The surface this binder covers on a PaaI family thioesterase from Methylobacterium is made of the end of a helix, a stretch of strand and several loops. It offers nonpolar side chains, exposed backbone and a scattering of charges. The binder is a helical minibinder of 93 residues that meets it mainly through helix 1.

Target sequence: MDGADDGKIYGADIPFARLCGIEALEVVEGRTRLRLELGPQHGNNLGIAHGGILCTLLDIAMGTVARLTAGRPVVTLDMQTRFLSPGHGLLLAEGRVTRAGQSILFCDAEIRDEAGRVVATATGVFKPVGAAGGPGDKGPGDEGPGAEGSAGRG

Starting binder: SDEEREQLIIPRRFNLNLLQVAVDEAKEKIAKNPKLKDLFADALKEAEEALKEAREYLDKYDAGDDSVTDEEIKKKSKRLEKLYKRIMKLLKQ

Here is the predicted structure of the unmutated complex.
Amino acid sequence: MDGADDGKIYGADIPFARLCGIEALEVVEGRTRLRLELGPQHGNNLGIAHGGILCTLLDIAMGTVARLTAGRPVVTLDMQTRFLSPGHGLLLAEGRVTRAGQSILFCDAEIRDEAGRVVATATGVFKPVGAAGGPGDKGPGDEGPGAEGSAGRG
Amino acid sequence: SDEEREQLIIPRRFNLNLLQVAVDEAKEKIAKNPKLKDLFADALKEAEEALKEAREYLDKYDAGDDSVTDEEIKKKSKRLEKLYKRIMKLLKQ
């Protein structure tokens, strides 16, 4: 709430995050923190969180910390996810950079429920794109959520 | 070790860029409503100074300058975080 009172994710307007109901939380120790209150629209046919929403949450958490560490927009090159527990209720995601190279950043992320149980984890590789010095994600026709969250669109 | 220094520095770059995001948003809000300029004036001045200092320390750190201590980098980074929170609070008004 304190980190994204206008619906942005640390200054980035990510339409897909808004569609999913993903909200930014206050930063802790240089980590991106996100929340998602799961509703029926996020469920699979078993009534638990769909793997796709968990991947989306992890991708945005990693892409955002990569963007803020690099100081410019990023795209996802690679993401590997493990689904460890069913997701219910309020989910909390954290992303962090584990290594910042010259041309790519390595990140990891995890999702926990309110009880602290790990629901899912990911590792990812992110590539900075666009011009340095403008971290506020001004799309050029909107570089869009894909600049931070999907290599498939970049 | 180099790995330990990198793990110390990564969150400091994060905080620098996070504050820059807040500054940019405040300037955008002032551009849309110039009457807000006075509301942000002191916080923006402090943030711009802190950003300049932080970039200088990170540049020295990247160059291997031993005069830049880990404790001073942590202190400057904490100042960045406090300024970020201050500006975000003003943006909510």
């Amino acid at each position: 709430m304190d980190g994204a009172d206008d619906g942005k994710i640390y200054g980035a307007d990510i339409p897909f995050a808004r569609l999913c109901g993903i909200e930014a939380l206050e930063v802790v120790e240089g980590r991106t923190r996100l929340r998602l209150e799961l509703g029926p629209q996020h469920g699979n046919n078993l009534g638990i969180a769909h793997g796709g929403i968990l991947c989306t949450l992890l991708d945005i958490a990693m892409g955002t910390v990569a963007r803020l560490t690099a100081g410019r927009p990023v795209v996802t090159l690679d993401m590997q996810t493990r689904f460890l527990s069913p997701g219910h209720g309020l989910l909390l995601a954290e992303g962090r950079v584990t290594r910042a190279g010259q041309s790519i950043l390595f990140c990891d992320a995890e999702i926990r429920d309110e009880a602290g149980r790990v629901v899912a984890t990911a590792t990812g590789v992110f590539k900075p794109v666009g011009a340095a010095g403008g971290p506020g994600d001004k799309g050029p026709g909107d570089e869009g959520p894909g600049a931070e969250g999907s290599a498939g669109r970049g | 070790s180099d790995e330990e220094r990198e793990q110390l520095i990564i969150p400091r770059r994060f905080n620098l860029n996070l504050l820059q995001v807040a500054v940019d948003e405040a300037k955008e809000k002032i551009a849309k409503n110039p009457k807000l300029k006075d509301l942000f004036a002191d916080a923006l001045k402090e943030a711009e100074e802190a950003l300049k200092e932080a970039r200088e320390y990170l540049d020295k750190y990247d160059a291997g300058d031993d005069s830049v201590t880990d404790e001073e980098i942590k202190k400057k980074s904490k100042r960045l975080e406090k300024l970020y929170k201050r500006i975000m609070k003003l943006l909510k008004q």

All structures and binding changes here are computed predictions, not laboratory measurements. Each trial edits the binder and is compared with the running best, initially the starting design.

Trial 1 is N17Q. Asn17, in binder helix 1, hydrogen-bonds to the backbone of target Leu68 and rests against Leu68 and Gly71. The edit is classed as affinity-reducing in the prediction. The variant has no reliably modelled pose. Glutamine keeps the amide but adds a methylene, which may carry it past its backbone partner.

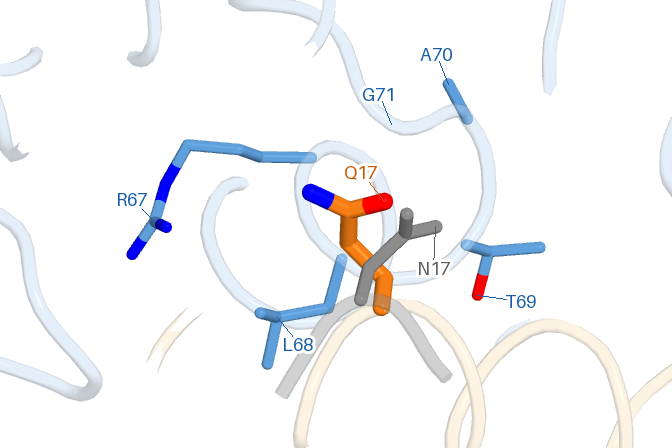
N17Q beside target Arg67 to Gly71, with the old side chain gray, the new one orange and target residues blue. Each close-up shows one of several predicted models, with close polar atoms joined by dashes; the description keeps to bonds found in a majority of the models.

Trial 2 is Q20T, at a helix 1 glutamine with no consistent target contact. The short version: likely no change in predicted binding. Threonine finds no partner either, so there is apparently little to gain or lose.

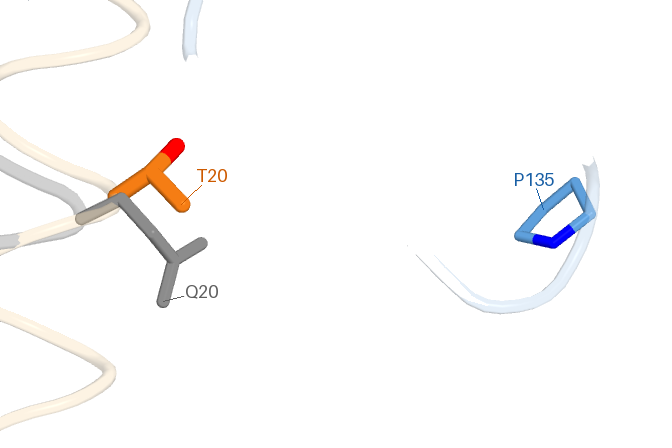
Q20T with target Pro135.

Trial 3 is E6M. Glu6, early in helix 1, hydrogen-bonds to the backbone of target Ala100. In the model, the edit appears to boost binding. Met6 lies against Arg99 and Ala100 on the target strand, while binder Glu3 gains a salt bridge to Arg99 and binder Ile10 reaches Thr69. A flexible nonpolar chain probably suits the hydrocarbon stem of Arg99, and it avoids the cost of stripping water from a carboxylate. E6M joins the running best.

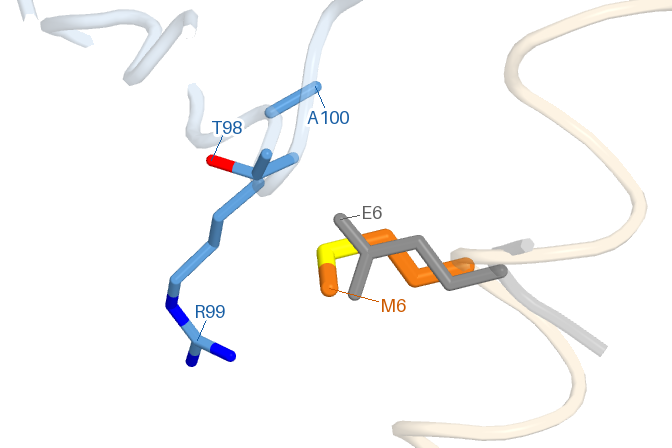
E6M with target Thr98, Arg99 and Ala100.

Trial 4 is D59S, at a helix 2 aspartate that makes no lasting contact with the target. The variant shows a loss in predicted affinity. Serine makes none either, so contacts do not explain the result.

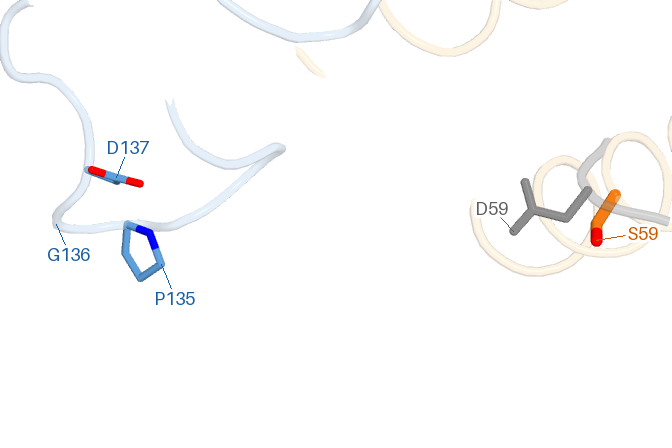
D59S with target Pro135, Gly136 and Asp137.

Trial 5 is E25Q. In the running best, Glu25 of helix 1 only grazes target Lys8 and Gly11. The computed classification is affinity-reducing. Gln25 brushes Gly11 alone and the pose shifts: binder Glu3 loses its salt bridge, and Met6 leaves Arg99 and Ala100. The negative charge may help position the helix, perhaps through attraction to Lys8.

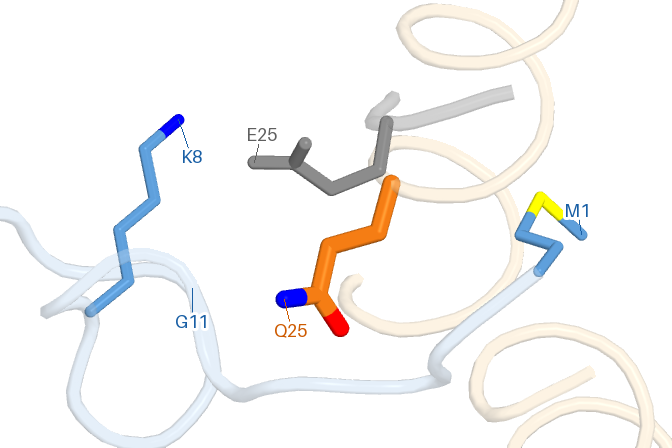
E25Q with target Met1, Lys8 and Gly11.

Trial 6 is Y84F, which removes the hydroxyl from a helix 3 tyrosine in slight contact with target Val27. In brief, predicted binding is about the same. Phe84 settles against target Met1, and binder Glu25 sits near the like-charged target Asp6. The hydroxyl seems dispensable, but the running best keeps tyrosine.

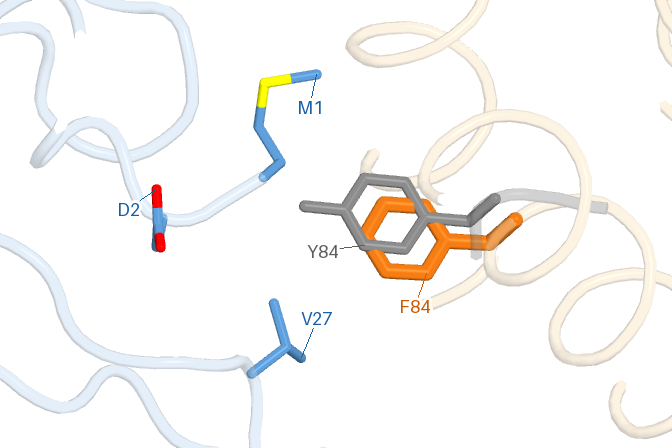
Y84F with target Met1, Asp2 and Val27.

Trial 7 is F14V. Phe14, midway along helix 1, presses against target Val27, Gly30, Thr32, Val65 and Leu68. According to the prediction, the edit strengthens binding. Val14 contacts Gly30, Leu68 and Thr69, and binder Leu18 now reaches target Tyr10, although Glu25 comes close to Asp6. A compact side chain plausibly lets the helix seat better, even while touching less itself. F14V is carried forward.

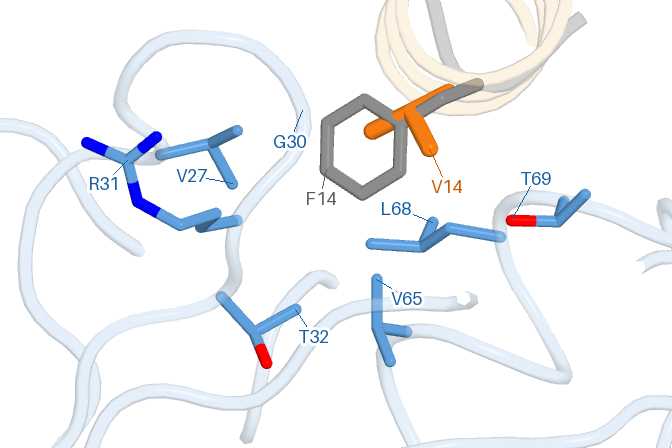
F14V with target Val27, Gly30, Thr32, Val65, Leu68 and Thr69.

Trial 8 is E3Y. Glu3, at the start of helix 1, forms the salt bridge with target Arg99. The variant gives essentially no change in computed affinity. Tyr3 only skims Arg96 and Thr98. The salt bridge may be worth little, as is common for ion pairs exposed to water.

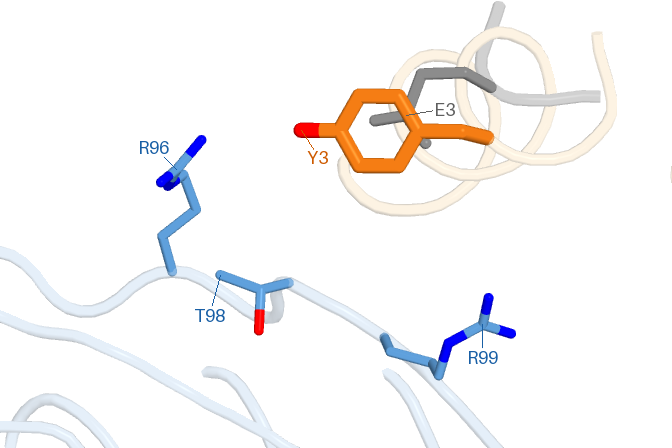
E3Y with target Arg96, Thr98 and Arg99.

Trial 9 is V14L, enlarging the valine that sits against target Gly30, Leu68 and Thr69. It is predicted to be strongly affinity-reducing. Leu14 keeps only Gly30, and the easing of the clash of charges between binder Glu25 and target Asp6 does not compensate. Leucine is smaller than the original phenylalanine, so shape probably matters as well as size: valine branches next to the backbone, whereas leucine carries its bulk farther out.

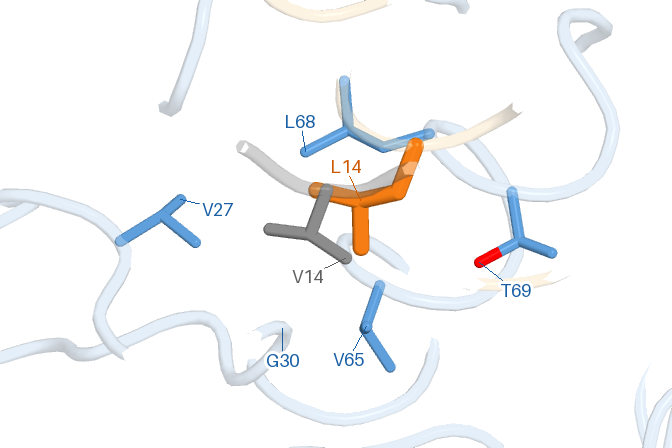
V14L with target Val27, Gly30, Val65, Leu68 and Thr69.

Trial 10 is R13D. Arg13, in helix 1, lightly touches target Leu68 and Thr69. The short version: likely worse binding in the model. Asp13 touches the same residues just as lightly, so contacts offer no explanation. A carboxylate may be unwelcome near the end of the target helix, where backbone carbonyls carry partial negative charge.

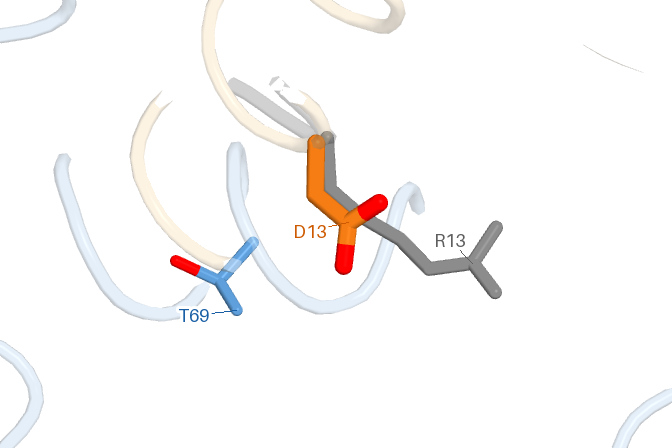
R13D with target Thr69.

Trial 11 is R13F, again replacing the arginine at the edge of target Leu68 and Thr69. By the prediction, it compromises binding severely. Phe13 lies against target Gly139 and Pro140, while binder Met6 loses Arg99. The rigid ring may engage that loop at the expense of the helix's fit along the strand.

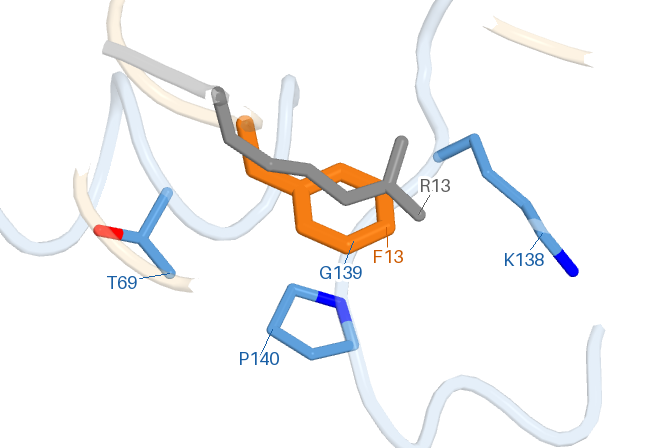
R13F with target Thr69, Lys138, Gly139 and Pro140.

Trial 12 is N17I, at the asparagine that hydrogen-bonds to the backbone of target Leu68. The variant suffers a large loss in predicted affinity. No dependable pose emerges. Isoleucine's side chain cannot form that bond, and together with glutamine this suggests the site needs both a polar group and the right reach.

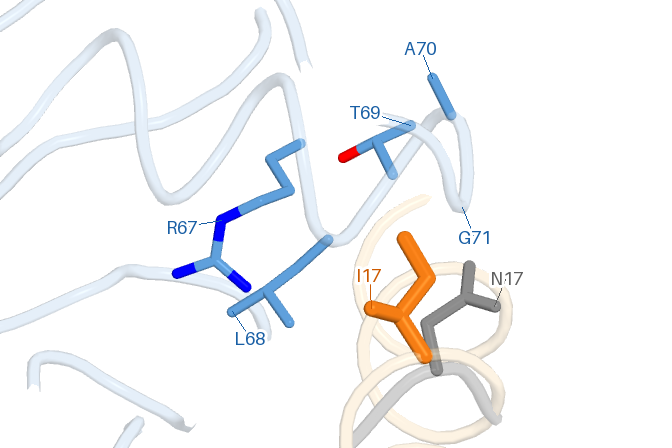
N17I laid onto the earlier design's pose, with target Arg67 to Gly71.

Trial 13 is E3K, reversing the charge of the glutamate paired with target Arg99. The prediction classes it as affinity-neutral. Lys3 holds no steady contact. With tyrosine also tolerated, the salt bridge looks optional, though Glu3 stays.

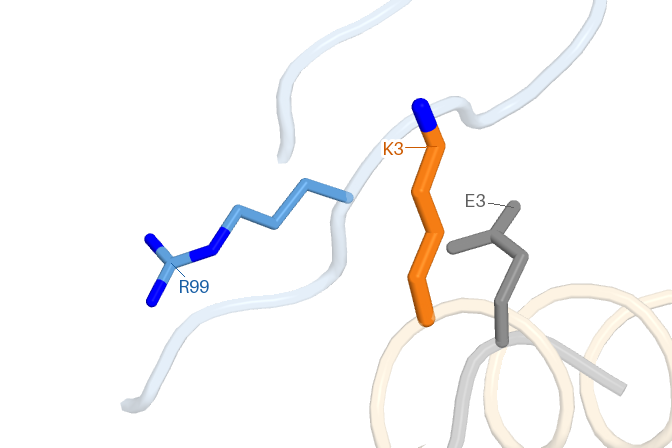
E3K with target Arg99.

Trial 14 is R13V, at the arginine that grazes target Leu68 and Thr69. In short, no real change in binding is expected. Val13 rests on Thr69, and binder Gln7 gains a hydrogen bond to the backbone of target Val97. The position apparently needs no positive charge and accepts a small neutral group more readily than an acid or a ring. The running best retains arginine.

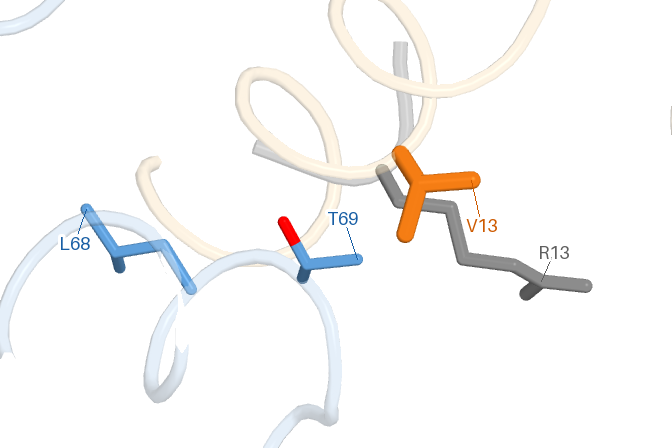
R13V with target Leu68 and Thr69.

Trial 15 is P11I. Pro11, within helix 1, makes only glancing contact with target Glu29 and Gly30. The edit appears to improve modelled binding. Ile11 leans on Glu29, binder Gln7 bonds to the Val97 backbone, and binder Arg13 closes onto Thr69. Replacing proline restores a backbone NH and may regularize the helix, while isoleucine can cover the nonpolar part of Glu29; this trial cannot separate the two effects. P11I enters the running best.

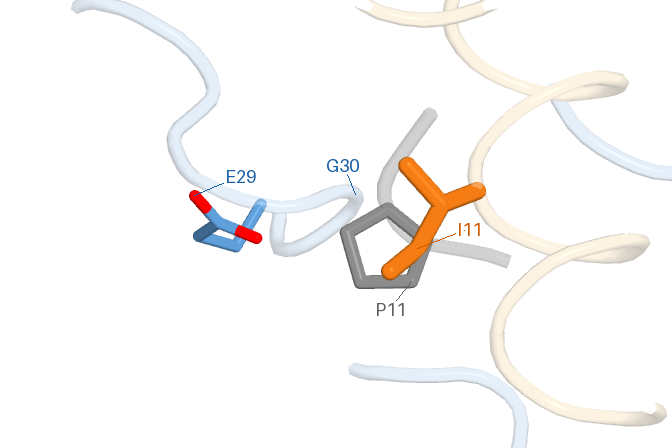
P11I with target Glu29 and Gly30.

Trial 16 is M88H, at a helix 3 methionine that just reaches target Asp2. The variant comes out with lower predicted affinity. His88 has no stable target contact. So small a loss hardly explains the result, and histidine may also support the binder's helix less well.

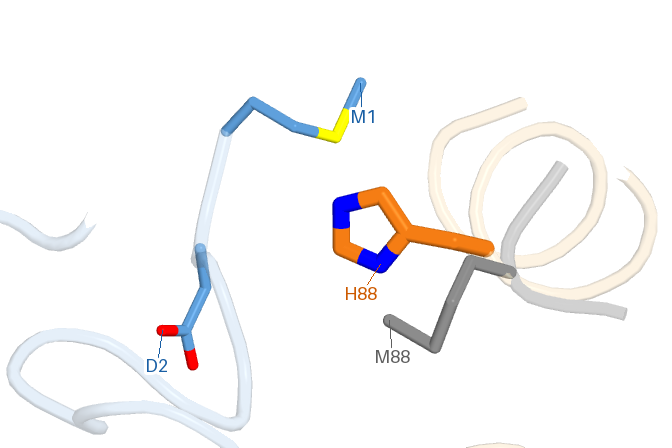
M88H with target Met1 and Asp2.

Trial 17 is Y84T. Tyr84 now brushes target Asp2 and Gly3. The edit is classed as affinity-reducing by the model. Thr84 loses touch with the target, although binder Val21 and Met88 gain contact with target Met1. Since phenylalanine was tolerated earlier, the ring probably matters, possibly for the binder's own packing.

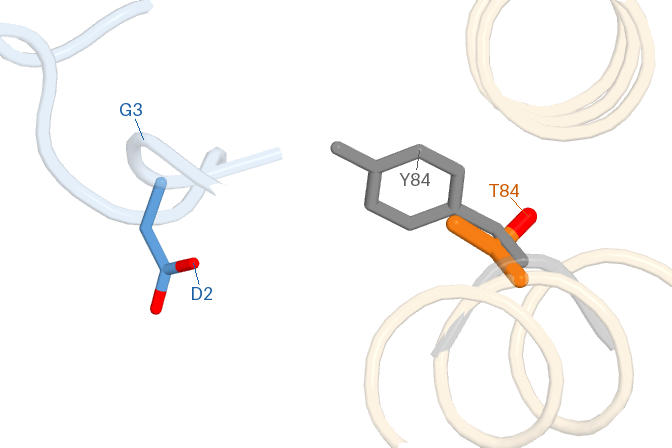
Y84T with target Asp2 and Gly3.

The best design overall carries E6M, P11I and F14V. It is predicted to bind far better than the starting design, with a confidently modelled interface.

Final binder: SDEERMQLIIIRRVNLNLLQVAVDEAKEKIAKNPKLKDLFADALKEAEEALKEAREYLDKYDAGDDSVTDEEIKKKSKRLEKLYKRIMKLLKQ

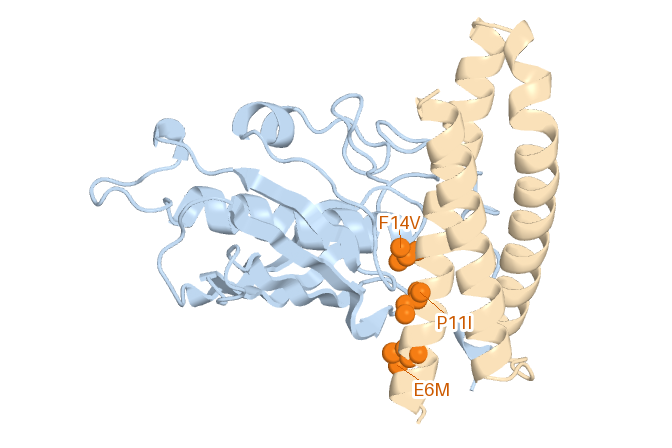
The final complex, with the target pale blue, the binder pale orange and side chains that differ from the start as orange spheres.

For this target, the predictions favor a helix that combines well-fitted nonpolar side chains with hydrogen bonds to exposed backbone. Binder position 17 wants asparagine, bonded to target Leu68, and position 14 wants compact valine against Gly30, Leu68 and Thr69. Flexible methionine suits position 6 beside target Arg99, and isoleucine is preferred to proline at position 11 beside Glu29. Three residues that were never edited also carry the modelled interface: Gln7 bonds to the backbone of target Val97 and Thr98, Ile10 covers Val97, and Leu18 meets Tyr10, Val27 and Leu68.

Binder positions 3 and 20 tolerate the changes tried, and position 13 takes arginine or valine. The predictions argue against glutamine or isoleucine at 17, leucine at 14, and aspartate or phenylalanine at 13. They also favor keeping Glu25, despite its nearness to target Asp6, along with Asp59, Met88 and an aromatic ring at 84, even though these residues touch the target little or not at all.